# Fitting a minibinder to a mixed polar and nonpolar site on gluconokinase

This site on a Rhizobiaceae gluconokinase posed a problem of mixed chemistry. Charged side chains and exposed backbone groups lay close to methionines, prolines and leucines. A binder had to cover nonpolar surface while compensating polar groups for the water they lost.

Target sequence: MVLMGVAGCGKSSVGAALARRIGAVYVDGDDLHPTANIAKMSRGIPLSDEDRWPWLTRVGEALSAGPGPTIIGCSALKRAYRDHITSVVGATVTFIHLVGSVEVIEKRMKAREGHFMPPALLASQFATLEPPGSDENAISVDIDQPLEAVVESIANQLGGTGR

Starting binder, 93 residues: GEALEELLKRGVSEENAEEFFKIYDKFADDVEKTDSPQEVLRLYYKFRKQMSKLMGPEYGEDIGDIMSQFPGEYKELKEDLKEEVREWKRRRQ

Here is the predicted structure of the unmutated complex.
């Protein structure tokens, strides 16, 4: 499973809680970047899509590497990125879209000292987002509710979907 | 101050709160001193990674994807960072 959505939507918090709820392992997709990507970002150089494909390949490989269910936090904002991950797995991948407005995400980030997101970067994320289409294997959940409610909503939808 | 009280309520040790202020104060000073677009992005990346290490992985979440979506049009980013620095200094008092 991939937890997807714009930056600041709560992938780490939701991912950790969901993993405990359903007996899965949570992996932060940012931990899967090749060393070359880390070096570019450390120098303040933006990644290109060419940099991103090896990273998204590692995301797909990590989804199928373990003995049990794995949840990976990855923004996966474009359809092409989600298709790439799915093709690497070679089987059905469930995408869980954490949905929130700019206002909700900004408010949540401001509530935590040191969790700062520049508005220009957040706006770029929303401009990039291609919400999953009805032909994709995806569920959506609104983040404007308590963490426990978000997790239960996901678990219920997975039970209804994963039959 | 108010920032310290919030950190302590969240269970952050006094030692880690001191390191938090050190990181944030350094970030604030560096942002005010630079106009370079690559340096602004580097400072923001460094800040997020330091906070992730100190405060938890959610603080550094998506930094790679965020930076890849910002290909050098930095004026708005710099103004956003300067505004955050001003707000930090108010909250720090």
């Amino acid at each position: 499973m991939v937890l997807m959505g714009v930056a600041g939507c709560g992938k780490s918090s939701v991912g950790a809680a969901l993993a405990r709820r359903i007996g899965a392992v949570y992996v932060d997709g940012d931990d899967l970047h090749p060393t070359a990507n880390i070096a570019k970002m450390s120098r303040g150089i933006p990644l290109s899509d060419e940099d991103r494909w090896p990273w998204l390949t590692r995301v797909g490989e990590a989804l199928s590497a373990g003995p049990g269910p794995t949840i990976i936090g990855c923004s996966a904002l474009k359809r092409a990125y989600r298709d790439h991950i799915t093709s690497v797995v070679g089987a059905t991948v469930t995408f869980i879209h954490l949905v929130g407005s700019v206002e909700v995400i900004e408010k949540r980030m401001k509530a935590r000292e040191g969790h700062f997101m520049p508005p220009a970067l957040l706006a770029s994320q929303f401009a990039t987002l291609e919400p999953p289409g009805s032909d994709e294997n995806a569920i959506s959940v609104d983040i404007d509710q308590p963490l426990e409610a978000v997790v239960e909503s996901i678990a219920n939808q997975l039970g209804g979907t994963g039959r | 101050g108010e920032a310290l009280e919030e950190l302590l309520k969240r269970g952050v040790s006094e030692e880690n709160a001191e390191e938090f202020f050190k990181i944030y104060d350094k970030f604030a000073d560096d942002v005010e001193k630079t106009d370079s677009p690559q340096e602004v992005l580097r400072l923001y990346y460094k800040f997020r990674k330091q906070m992730s290490k100190l405060m938890g992985p959610e603080y550094g979440e998506d930094i790679g994807d965020i930076m890849s979506q910002f290909p050098g049009e930095y004026k708005e980013l710099k103004e956003d960072l300067k505004e955050e620095v001003r707000e930090w200094k108010r909250r720090r008092q």

All structures and changes in binding described here came from computation, not measurement. Each variant was made from the best design so far, called the baseline, and every replacement was in the binder.

## Q38T, Y44I, R48H and D62R

These replacements greatly weakened predicted affinity. In the baseline, binder D62 formed a salt bridge with target K11, while binder Q38 and Y44 hydrogen-bonded to the target backbone at R43 and F116, respectively. The variant could not be placed reliably. Charge reversal beside the lysine was a plausible cause, though inseparable from the other changes.

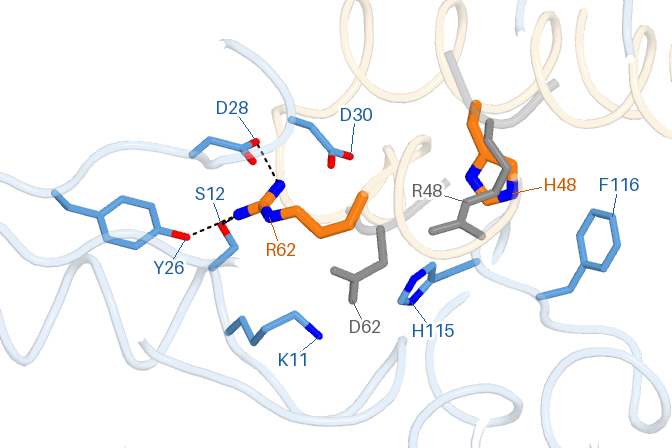
D62R and R48H near target K11, D30, H115 and F116, with old side chains gray, new ones orange and target residues blue. Each close-up shows one of several predicted models, with close polar atoms joined by dashes; the discussion ignores those that don't recur across predictions.

## R91F

R91F, when placed in the baseline, left predicted binding about where it was. Binder R91, in helix 5, had formed a salt bridge with target E113, whereas phenylalanine found no lasting contact. Binder R10 took up a bridge to the same glutamate, which may have compensated. The starting design remained the baseline.

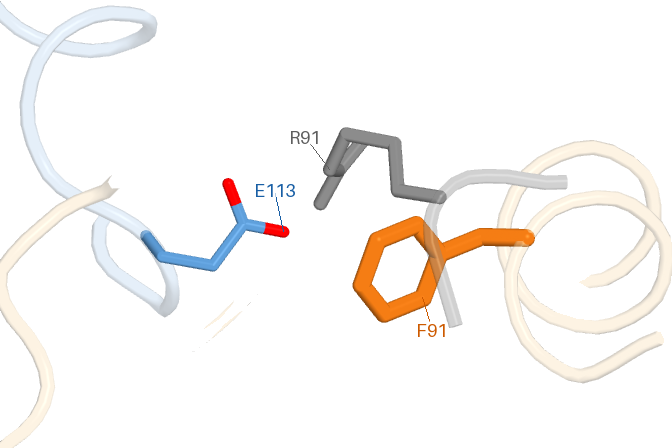
R91F beside target E113.

## F21V, F70P and E73V

Together, these rendered the modelled binder stickier toward the target. In helix 5, binder V73 settled against target A120 and S124, where glutamate had made no stable contact. Binder P70 gave up the loop phenylalanine's contacts with target A120 and L121, and position 21 stayed off the interface. Valine may have suited this small patch, but its effect was not isolated. All three entered the baseline.

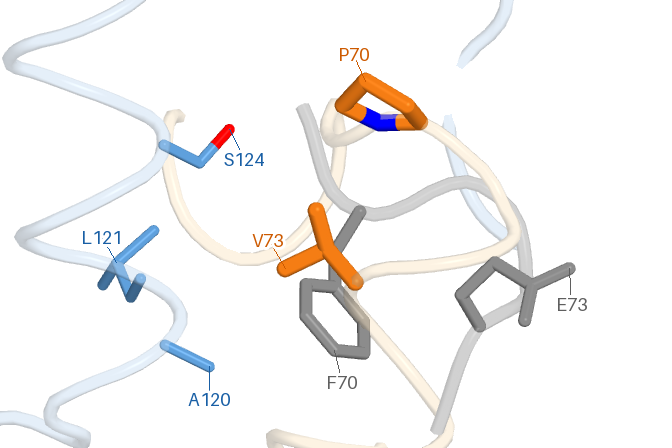
F70P and E73V with target A120, L121 and S124.

## M67F

The predicted interaction benefited from M67F. In helix 4, binder M67 had rested against target M41 and G44 and shared a backbone hydrogen bond with target L47. Phenylalanine kept these contacts and also covered target P46 and L47. Its broad, rigid ring probably fitted this nonpolar loop surface better than flexible methionine. F67 was carried forward.

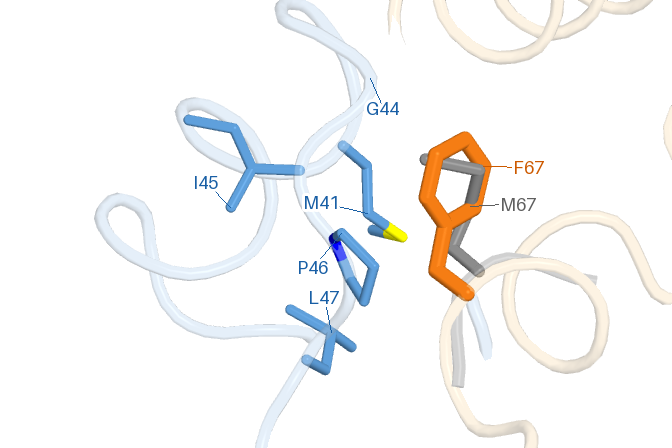
M67F with target M41 and G44 through L47.

## L77I

As for L77I, the binder was predicted to bind about as well as before. Leucine in helix 5 had touched target P118, A120 and L121, while isoleucine, which branches nearer the backbone, kept only P118. The lost contacts apparently mattered little here. The baseline was unchanged.

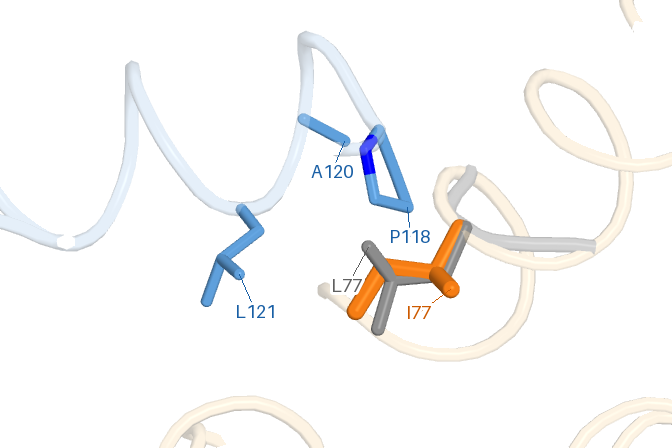
L77I with target P118, A120 and L121.

## Q38K, Y59F and D80I

With these applied, computed binding was reduced. Binder Q38, Y59 and D80 had hydrogen-bonded to the target backbone at R43, E113 and A120, respectively, and each bond disappeared. New packing around target F116 seemingly failed to repay the loss, and the variant was dropped.

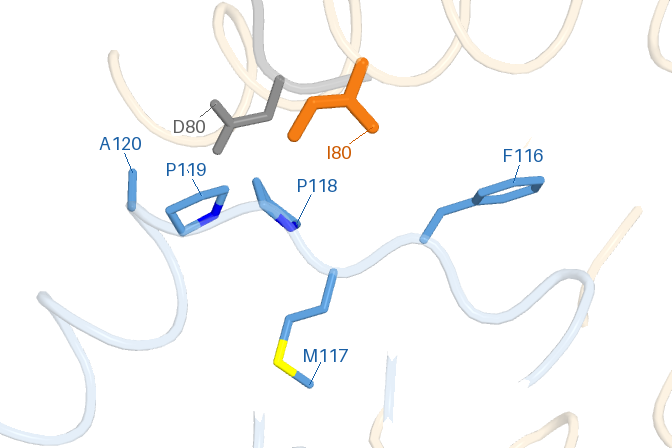
D80I beside target F116 through A120.

## D65N, E84D and R91M

This set weakened predicted affinity and was not kept. Binder N65 retained a hydrogen bond to target S75 and added one to Q125, and binder D84 still met target F116. Binder M91 lost the bridge to target E113, but R91F had tolerated that loss in the starting design. Removing the charge at binder position 65, or thinner packing around target P118 and L121, may have mattered; the contacts did not settle it.

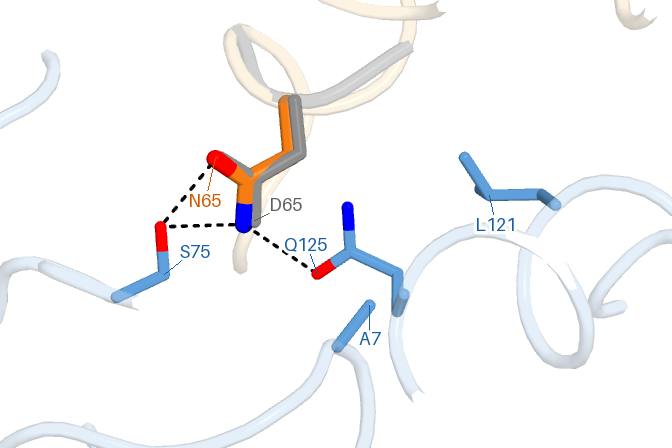
D65N with target A7, S75, L121 and Q125.

## E58S, G64N, Q69N and D80F

Placed in the baseline, these shifted predicted binding sharply for the worse and were discarded. Binder S58 lost the salt bridge to target R112. Binder F80 spread across target F116 through P119 but gave up the hydrogen bond to A120. Binder N64 put a side chain against target D30, H33 and M41, possibly crowding a space suited to glycine. Added packing thus did not guarantee a better design.

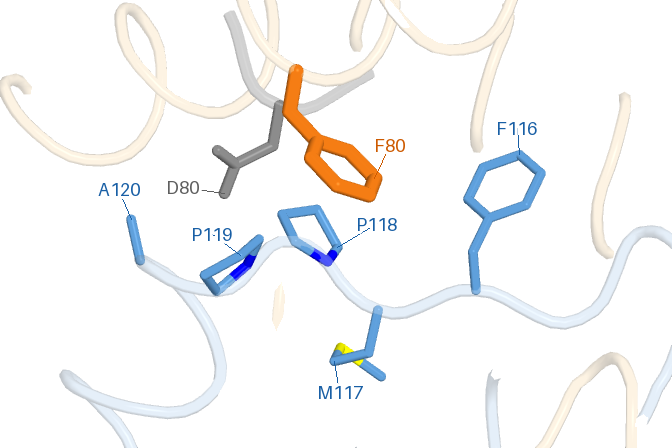
D80F beside target F116 through A120.

## R10Q

R10Q made the modelled binder neither appreciably more nor less sticky. Arginine in helix 1 had only grazed target R112 and E113, and glutamine was similarly peripheral, consistent with a position contributing little in this setting. The baseline stood.

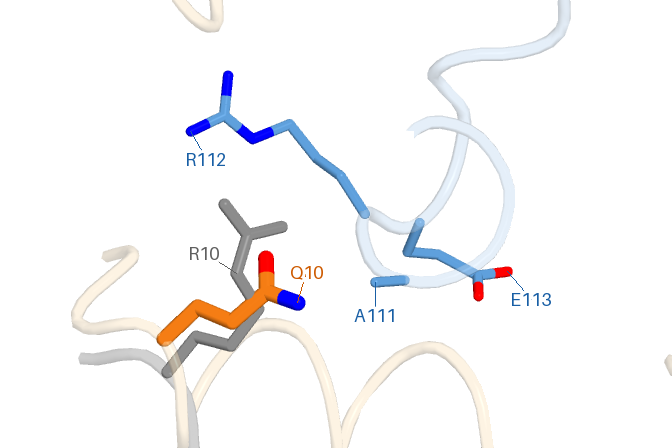
R10Q near target A111, R112 and E113.

## R42M, Y45L and D62I

The predicted interaction suffered badly in this variant, which had no dependable bound arrangement and was dropped. Binder D62 had paired with target K11 and hydrogen-bonded to the backbone of target G8, neither of which an isoleucine side chain can do. Binder R42 and Y45 had lain along target M41 through R43, so disturbed helix 3 packing could also have contributed.

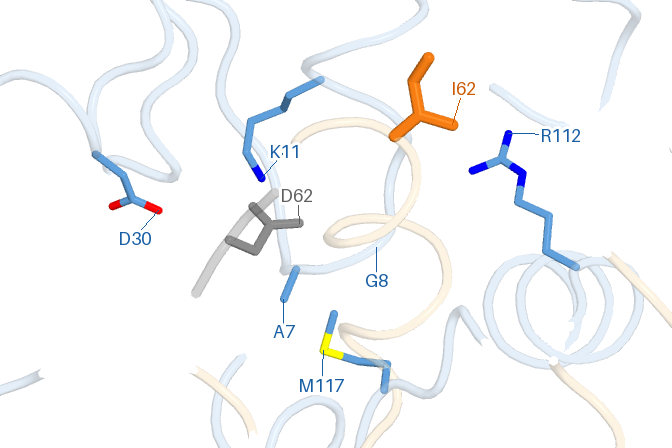
D62I, overlaid on the earlier design's pose, near target A7, G8, K11 and D30.

## Y45S, D62M and I63K

With this trio, the binder ended up with far worse predicted binding. Binder S45 no longer reached target M41 and S42, and binder M62 exchanged the polar bonds to target G8 and K11 for nonpolar contacts. A new salt bridge from binder K63 to target D28 was apparently insufficient compensation. None was retained.

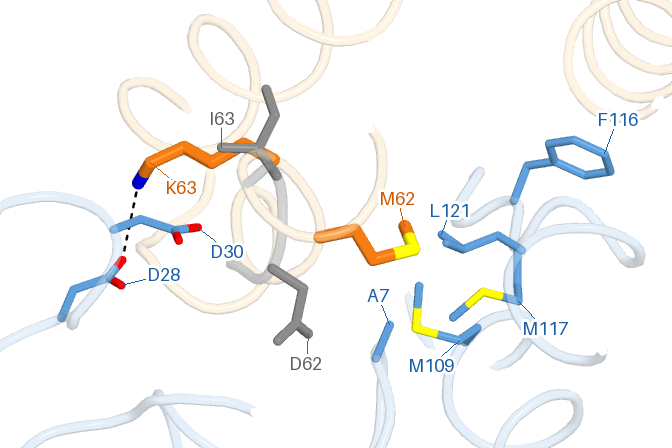
D62M and I63K with target A7, D28, D30, M117 and L121.

## A3I

With A3I applied, computed binding was essentially maintained. Alanine and isoleucine alike merely brushed target E113 from helix 1, so the extra bulk seemed to find nothing to cover. The baseline stayed as it was.

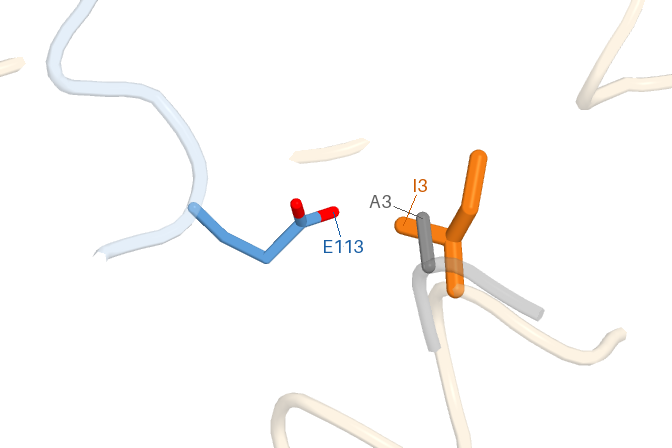
A3I near target E113.

## Y45Q, E58D and Y59T

These replacements greatly weakened predicted affinity and were set aside. Binder D58 preserved the bridge to target R112, but binder Q45 left target M41 and S42 for D31, and binder T59 lost the hydrogen bond to the backbone of target E113. The whole binder shifted, suggesting that one or both tyrosines had helped to seat it.

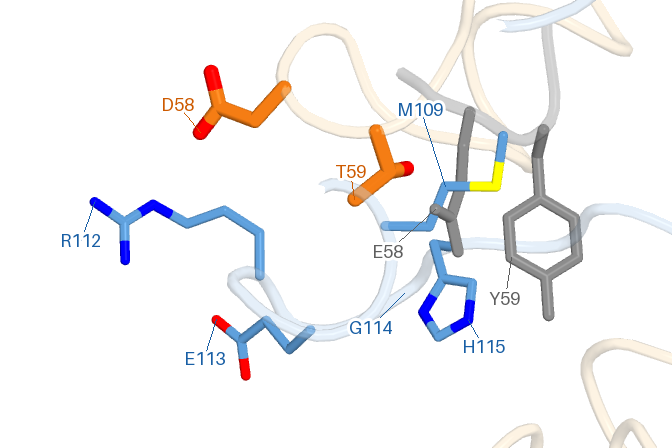
Y59T and E58D near target M109 and R112 through H115, with the old binder overlaid on the new pose.

## Q38A, F67M and D80I

Introduced into the baseline, these shifted predicted binding unfavorably and were not kept. Restoring binder M67 surrendered the packing against target P46 and L47, undoing an earlier gain. Binder A38 and I80 also lost hydrogen bonds to the target backbone at R43 and A120, so the cost may have been shared.

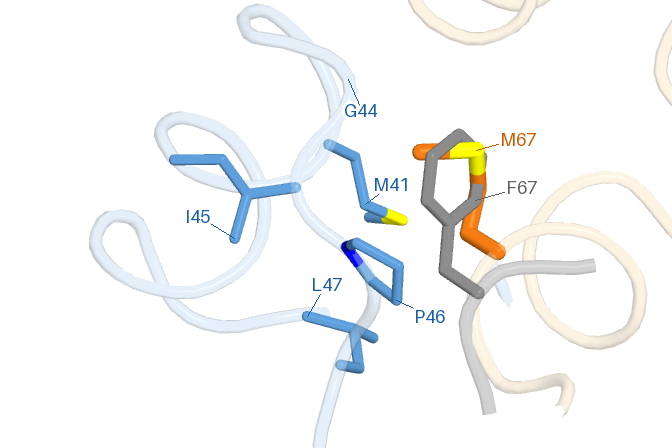
F67M with target M41 and G44 through L47.

## Y45R, Y59F, I63F and F67M

This combination rendered the modelled binder far less sticky. Binder R45 and F63 kept their predecessors' contacts. Binder F59 still lay against target G114 and H115 but lacked the hydroxyl for bonding to E113, and binder M67 again covered less surface. These losses did not clearly explain so large a decline. The baseline was retained.

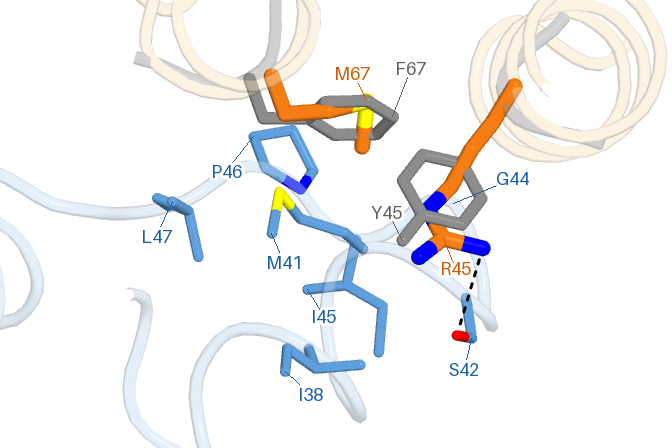
F67M and Y45R with target I38, M41, S42, P46 and L47.

## Y24H, E58Q, E61K and Q69K

The computed interaction suffered severely, and no trustworthy placement emerged. Binder E58 had paired with target R112, and binder E61 had accepted hydrogen bonds from the backbone of target K11 and S12. Removing these acids and adding lysines probably mismatched a region rich in donors and positive charge. The variant was dropped.

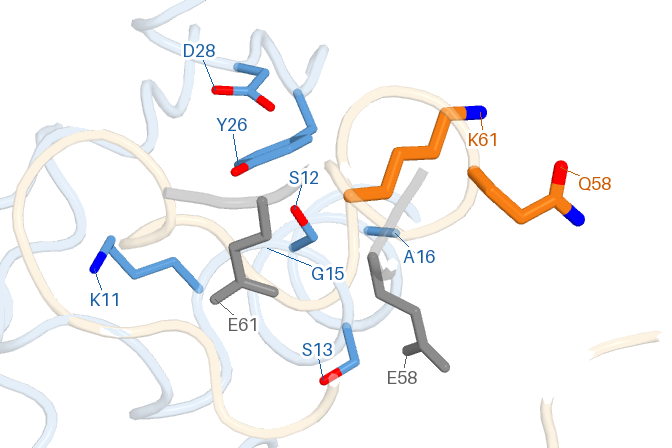
E61K and E58Q, overlaid on the earlier design's pose, near target K11, S12 and S13.

## A3I, R10Q, I66V and L77I

As for this set, the binder was predicted to bind better, and all four were adopted. Binder Q10 now hydrogen-bonded to the backbone of target A111 and E113. Binder I3 made no lasting contact, while V66 and I77 touched less of the target than their predecessors.

A3I, R10Q and L77I had each been neutral alone. The gain could therefore have come from I66V or from the combination, perhaps through a small adjustment that let the glutamine bond. I66V was never tested alone.

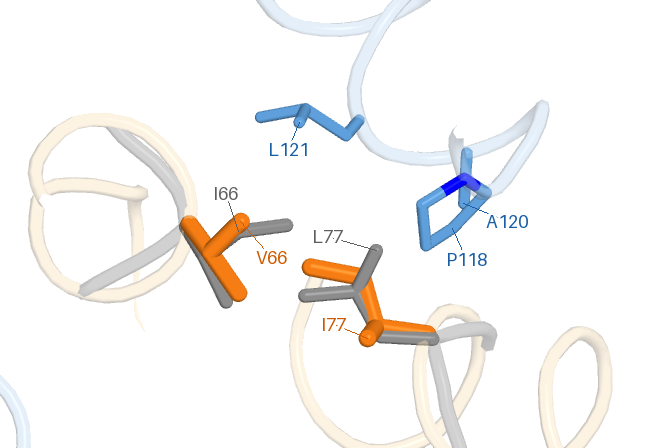
L77I and I66V with target P118, A120 and L121.

## The resulting design and the target's preferences

The best design combined A3I, R10Q, F21V, I66V, M67F, F70P, E73V and L77I, and its predicted binding was far better than that of the start.

Final sequence: GEILEELLKQGVSEENAEEFVKIYDKFADDVEKTDSPQEVLRLYYKFRKQMSKLMGPEYGEDIGDVFSQPPGVYKEIKEDLKEEVREWKRRRQ

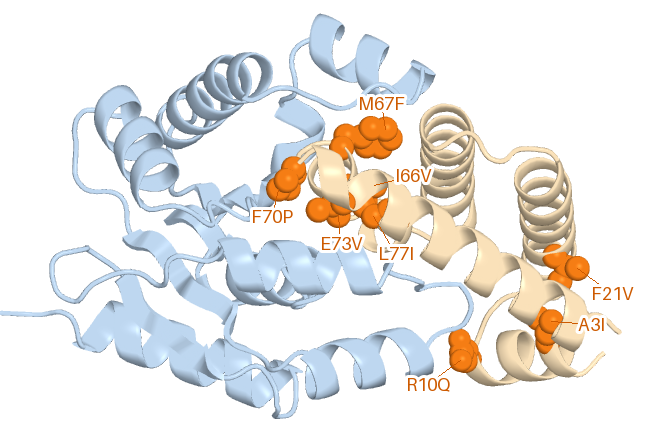
The final complex, with the target pale blue, the binder pale orange and side chains that differ from the start as orange spheres.

The predictions favored an aromatic ring at binder position 67, against target M41, G44, P46 and L47. This was the only gain traced to a single replacement. They also favored an acidic binder loop, with E58 facing target R112, and E61 and D62 engaging the region around target K11.

Better designs kept binder Y45 against target M41 and S42, along with side chains that bonded to the target backbone: binder Q38, Y44, Y59 and D80. Aliphatic residues at binder positions 73, 77 and 81 suited the target stretch from F116 to S124. These preferences rested largely on contacts and grouped replacements, so individual contributions remained uncertain. Binder positions 3, 10, 77 and 91 each tolerated the single replacement tried.

The predictions disfavored variants that removed or reversed the loop's negative charges, replaced the interface tyrosines, or traded hydrogen bonds to the target backbone for nonpolar bulk.